The starting design was a 69-residue minibinder that rested two helices against the putative HTH-type transcriptional regulator YusO from Planctomycetota. Every structure and binding effect described here was computed, and none was measured.

Target sequence: MSRSLQDELKKKGPFDSLEQEATLAIMRTSDLLENRLARLLREYGLTLTQYNVLRILRGEGAPLPCLEVASRMVQVAPAITRVVDQLVALGYISKTQSSHDRRVFEIALTKEGSQQLKQIDAPLLDAHAALLANVPQNDLRELIRILEAARSG

Starting binder: DKDEEFERLLDEFQKALNYYGESFAAVIIVLKKGKISPEKAEKGLEQIERDFVEDMAQFADAFAEIENQ

On binder helix 1, Y19 nestled among target T47, T49, Q50, P78, V83 and Q86, while A26, I29 and V30 lay along the target stretch from R42 to L46. On binder helix 2, Q47 and I48 met target Q86, and the acids D51, E54 and D55 formed salt bridges with target R82. This design was the first baseline, meaning the best design so far, on which each variant was built and against which it was judged.

The first variant was K15->Y + Q47->W. Binder K15, on helix 1, had hydrogen-bonded to target Q75, and Q47 had rested against target D85, Q86 and A89. The prediction amounted to a large setback. No reliable bound arrangement emerged. Tryptophan may have been too bulky for its site, but either substitution could have been responsible.

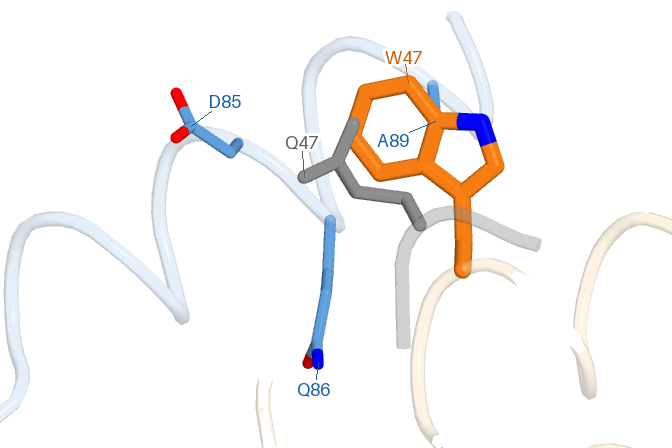
Binder Q47->W is shown beside target D85, Q86 and A89, with the old side chain gray, the new one orange and target residues blue. In every panel, a dashed line is a polar contact in that particular model; the description keeps to bonds found in a majority of the models.

In E12->I + D55->F, a helix 1 glutamate with no lasting target contact was replaced along with one of the acids paired with target R82. This left the binder's predicted hold far looser than the baseline's. The complex could not be modelled confidently. Losing a charge partner for R82 was a plausible cause, though it was not isolated.

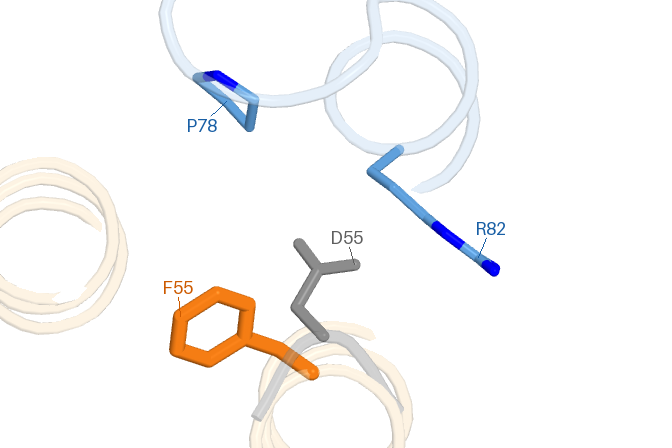
Binder D55->F is shown with target P78 and R82.

K43->E + D55->E altered helix 2, where K43 had grazed target A89 and D55 had paired with target R82. Computed binding decreased. With the binder's placement uncertain, there were no contacts to show whether the charge reversal or the longer acid mattered more.

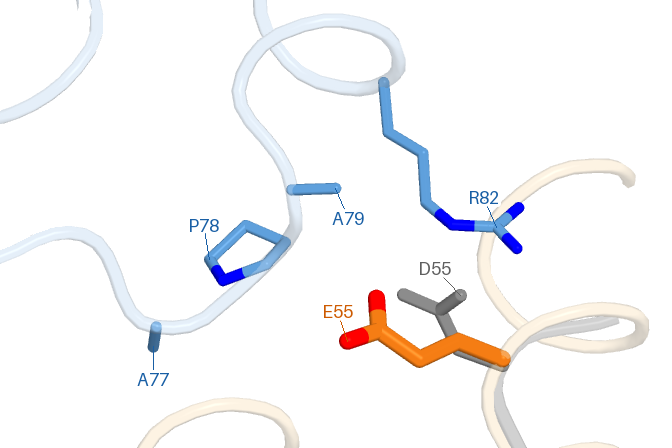
Binder D55->E is shown near target A77, P78, A79 and R82.

D51->N exchanged an acid for an amide of similar size. Binder D51 had formed a salt bridge with target R82 and a hydrogen bond with target Q86. Next to the baseline, this variant was predicted to bind better. N51 gave up the salt bridge but still lay against R82 and bonded to Q86. With binder E54 and D55 already serving that arginine, a third negative charge may have cost more in repulsion and lost hydration than it returned. N51 was carried forward.

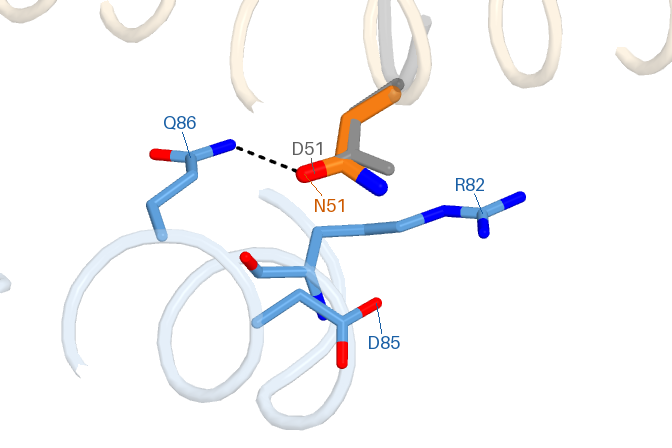
Binder D51->N is shown with target R82, D85 and Q86.

V30->M lengthened a helix 1 side chain that had sat against target Y44 and G45. The modelled result was a setback. M30 touched the same residues, and binder S23 gained hydrogen bonds to target Q50 and Q86, but binder K35 lost its bond to the backbone of target E43. The larger side chain may have nudged the binder out of a close fit.

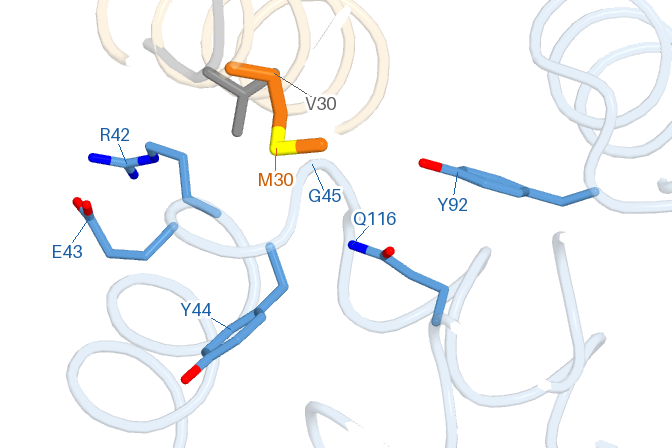
Binder V30->M is shown with target R42 through G45, Y92 and Q116.

K40->R kept the positive charge of a helix 2 lysine that had touched target L90, bonded to its backbone and paired with target E112. The predicted hold stayed about as it was. R40 retained both L90 interactions without the salt bridge, suggesting that the E112 pairing was dispensable. The baseline kept K40.

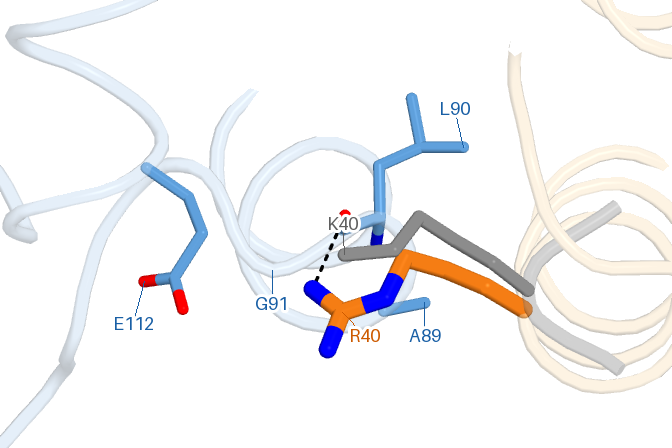
Binder K40->R is shown with target A89, L90, G91 and E112.

K33->N + N51->Y changed both helices. Binder K33 had formed a salt bridge with target E43, while N51 had contacted target R82 and Q86. Predicted affinity fell. N33 made a hydrogen bond to E43 instead, and Y51 spread across target R82, D85 and Q86 without the hydrogen bond to Q86. Binder Y19, A26 and V30 also shed some packing, so the ring may have shifted the interface, although the lost charge could also have contributed.

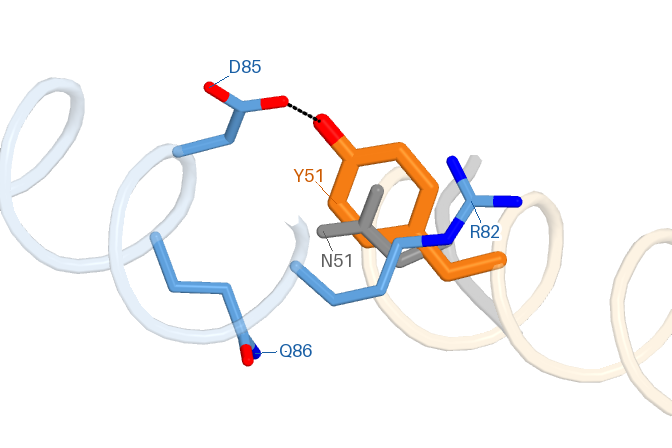
Binder N51->Y is shown with target R82, D85 and Q86.

E12->L + A25->E involved two lightly engaged helix 1 positions: E12 had no persistent partner, and A25 had only brushed target R42. This variant was expected to bind better than the baseline. E25 lay against R42 and formed a salt bridge with it, while L12 just reached target A77. Binder I29 gained contact with target E43, as K35 lost its backbone bond there. The new charge pair seemed the likelier explanation, but neither substitution was tested alone. Both entered the baseline.

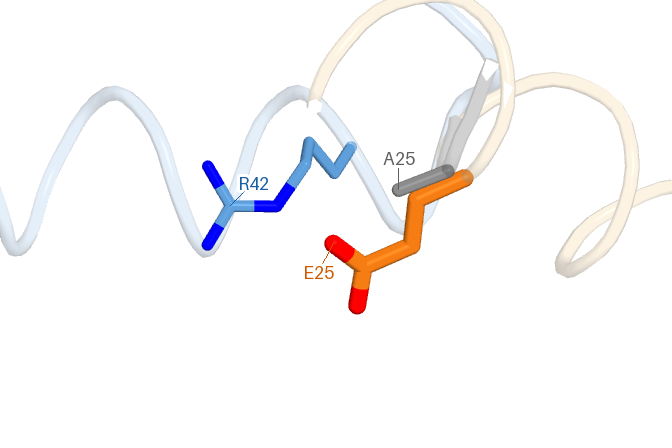
Binder A25->E is shown beside target R42.

In K40->L + N51->A, two polar helix 2 residues became nonpolar. K40 had engaged target L90 and E112, and N51 had met target R82 and Q86. The computed outcome was a severe setback. No trustworthy binding geometry was found. Removing polar links at two points along the helix may have left it poorly anchored.

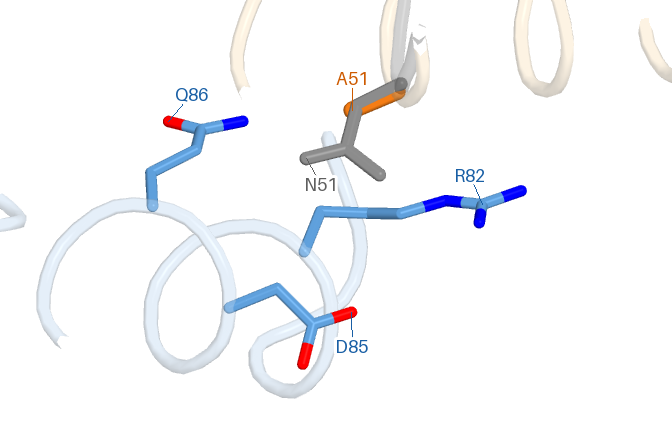
Binder N51->A is overlaid on the earlier design's pose, beside target R82, D85 and Q86.

Y19->P replaced the tyrosine that had fitted among target T47, T49, P78, V83 and Q86 and hydrogen-bonded to Q50 and Q86. The modelled grip became far looser. P19 kept no stable contact, and binder E22 lost a salt bridge with target R42. Proline offers neither an aromatic ring nor a hydroxyl and tends to disrupt helices, so it probably removed an anchor and disturbed its support.

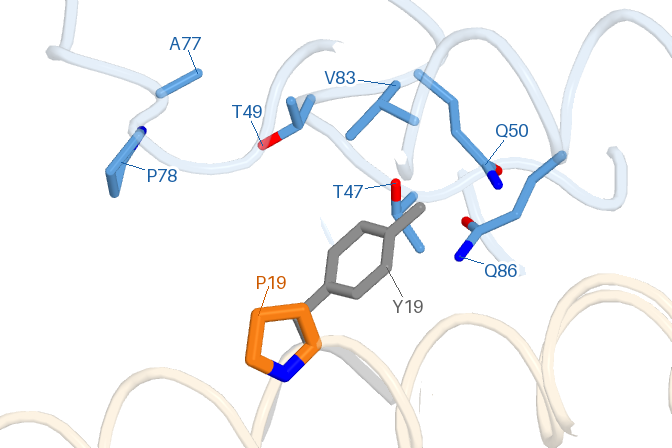
Binder Y19->P is shown among target T47, T49, Q50, P78, V83 and Q86.

D55->E, this time alone, added a methylene to an acid paired with target R82. Predicted binding dropped sharply. Yet E55 kept the salt bridge and lay against R82, which also gained a hydrogen bond from binder Q58. These contacts did not explain the result, a reminder that conserving charge and adding interactions need not improve a design.

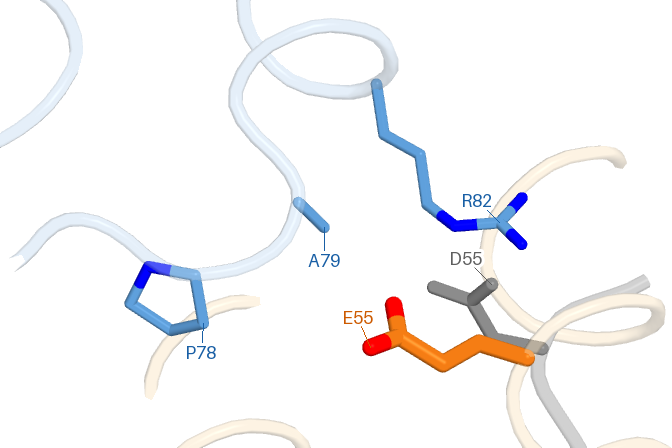
Binder D55->E is shown with target P78, A79 and R82.

A26->G removed a helix 1 methyl group that had tucked against target R42, G45 and L46. The variant and the baseline were predicted to bind about equally well. G26 only skimmed R42 and G45, while binder Y19 gained packing and S23 a hydrogen bond, both with target Q50. Those gains may have offset the loss. A26 was retained.

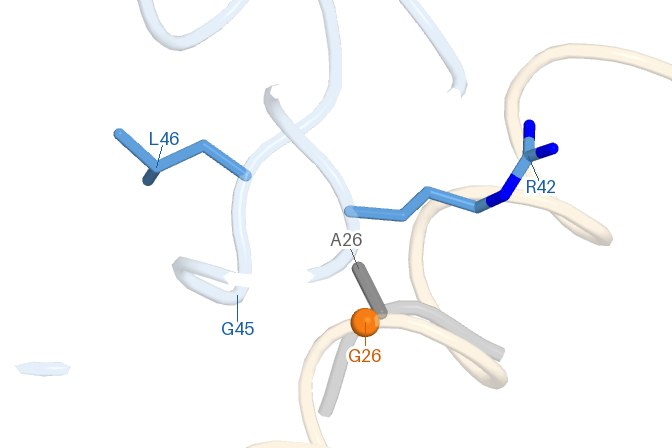
Binder A26->G is shown with target R42, G45 and L46.

Y19->L + I48->K changed two residues that had both touched target Q86, with Y19 also bonding to Q50 and filling the site around P78. In the model, this was a major setback. The binder had no dependable placement. Leucine cannot reproduce tyrosine's hydrogen bonds, and lysine brought charge to a packing position, so either could have hurt.

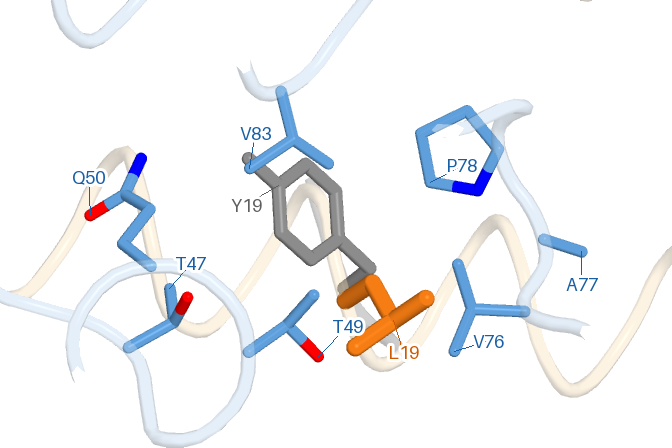
Binder Y19->L is overlaid on the earlier design's pose, near target T47, T49, Q50, P78 and V83.

V30->M + D55->E lengthened the valine beside target Y44 and G45 and the aspartate paired with target R82. The expected hold was much weaker. Both new residues kept those partners, and binder Q58 bonded to R82, but Y19 lost contact with target P78. Each substitution had been unfavorable alone, and combining them offered no rescue.

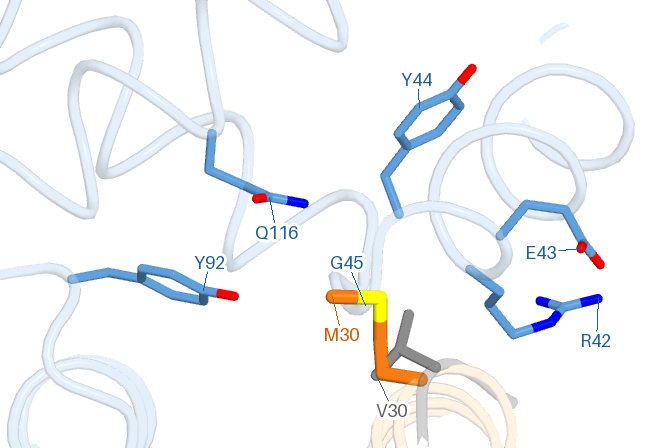
Binder V30->M is shown near target R42 through G45, Y92 and Q116.

In I29->T + Q47->P, the original isoleucine had leaned on target R42 and E43, and the glutamine on target D85, Q86 and A89. Computed affinity decreased greatly. T29 kept its neighbors, but P47 reached only A89. Binder N51 switched its hydrogen bond from target Q86 to R82, and K40 lost its pairing with target E112. Proline may have distorted helix 2, though a cost from threonine could not be excluded.

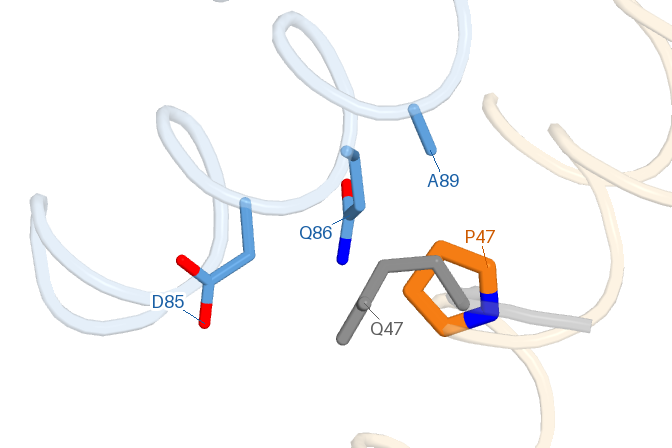
Binder Q47->P is shown with target D85, Q86 and A89.

K40->R + I48->M changed helix 2, where K40 had contacted target L90 and E112, and I48 had touched target Q86. Compared with the baseline, the variant was modelled as binding better. R40 hydrogen-bonded to target Y92 and the L90 backbone, while M48 reached both Q86 and L90. Binder K43 settled against target A89, and Y19 and S23 gained contacts with target Q50. Since K40->R alone had been neutral on an earlier baseline, methionine's flexible nonpolar reach probably helped, by itself or together with arginine. Both were carried forward.

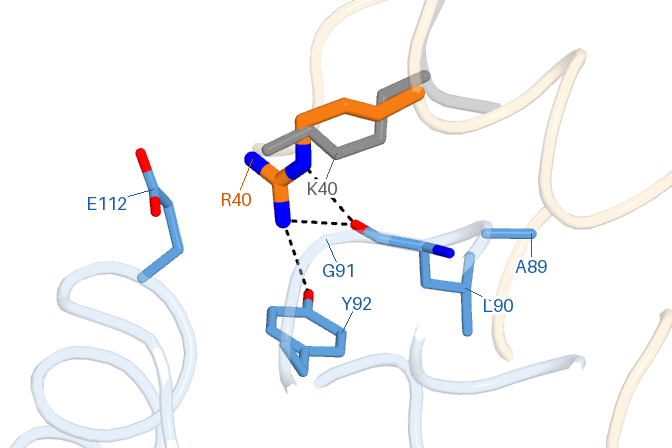
Binder K40->R is shown with target A89 through Y92 and E112.

A26->E + V30->R introduced charges on helix 1, where A26 had met target R42, G45 and L46, and V30 had met target Y44 and G45. The prediction was a large setback. No convincing complex was obtained. Both positions approached the target backbone at G45, which probably left little room for long, charged side chains.

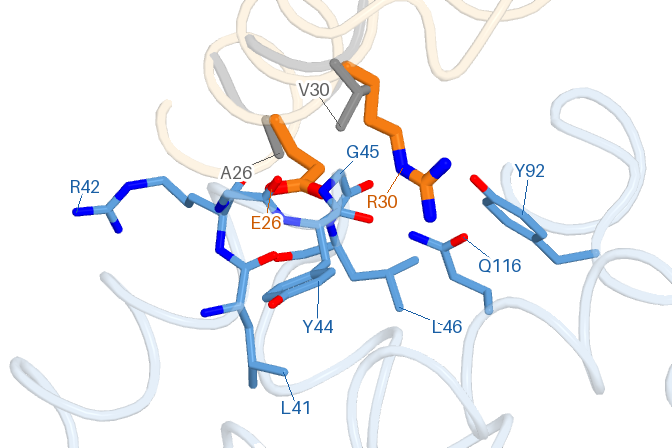
Binder A26->E + V30->R is overlaid on the earlier design's pose, beside target L41 through L46, Y92 and Q116.

E25->D + I36->V shortened the acid paired with target R42 and a binder loop residue that had lightly touched target L90 and Y92. The predicted hold loosened. D25 kept the salt bridge, but V36 had no consistent contact. Binder R40 gained packing against target L90 while M48 lost it, and S23 lost its bond to target Q50. Either shortening may have shifted how the helices sat.

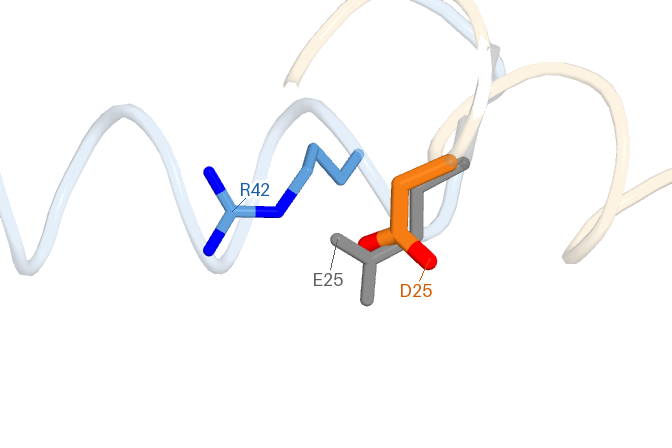
Binder E25->D is shown beside target R42.

A26->Y + K43->V replaced the alanine against target R42, G45 and L46 and the lysine against target A89. Expected binding fell steeply. The bound arrangement could not be established with confidence. Crowding by tyrosine would fit the earlier tolerance of glycine at binder position 26, although the valine's effect was not separated out.

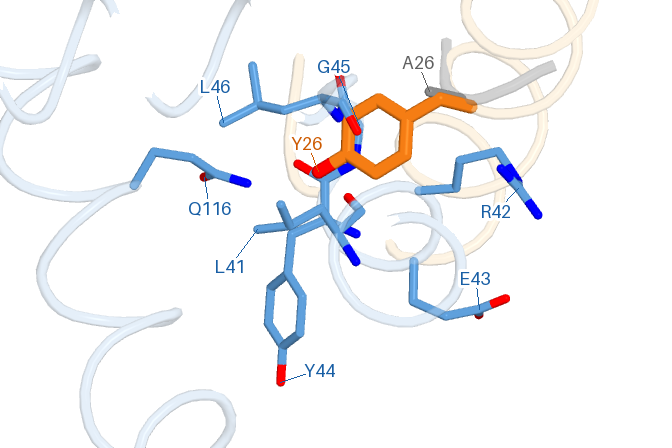
Binder A26->Y is overlaid on the earlier design's pose, beside target L41 through L46 and Q116.

The best design overall carried E12->L + A25->E + K40->R + I48->M + D51->N. It was predicted to bind far better than the starting design, with a confidently modelled interface.

Final binder: DKDEEFERLLDLFQKALNYYGESFEAVIIVLKKGKISPERAEKGLEQMERNFVEDMAQFADAFAEIENQ

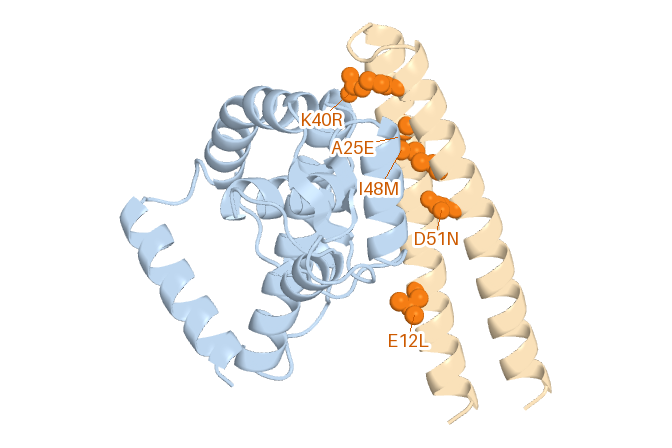
The whole final complex is shown with the target pale blue, the binder pale orange and side chains that differ from the start as orange spheres.

On binder helix 1, the predictions favored a tyrosine at position 19, packed among target T47, T49, P78 and V83 and hydrogen-bonded to Q50 and Q86. Along target R42 to L46, they favored compact residues, with alanine or glycine at binder position 26 and valine at 30. Complementary charges flanked this patch: binder E22 and E25 for target R42, and binder K33 for target E43.

On helix 2, the preferred design met target R82 with E54 and D55, with aspartate clearly favored over glutamate at 55. Target Q86 was served by neutral amides at binder positions 47 and 51, and the surface around target L90 and Y92 by the combination of M48 and R40. The predictions argued against proline in either contact helix, longer or bulkier side chains at binder positions 26 and 30, and giving up the hydrogen-bonding groups at 19 and 51, although several of these warnings rested on paired substitutions.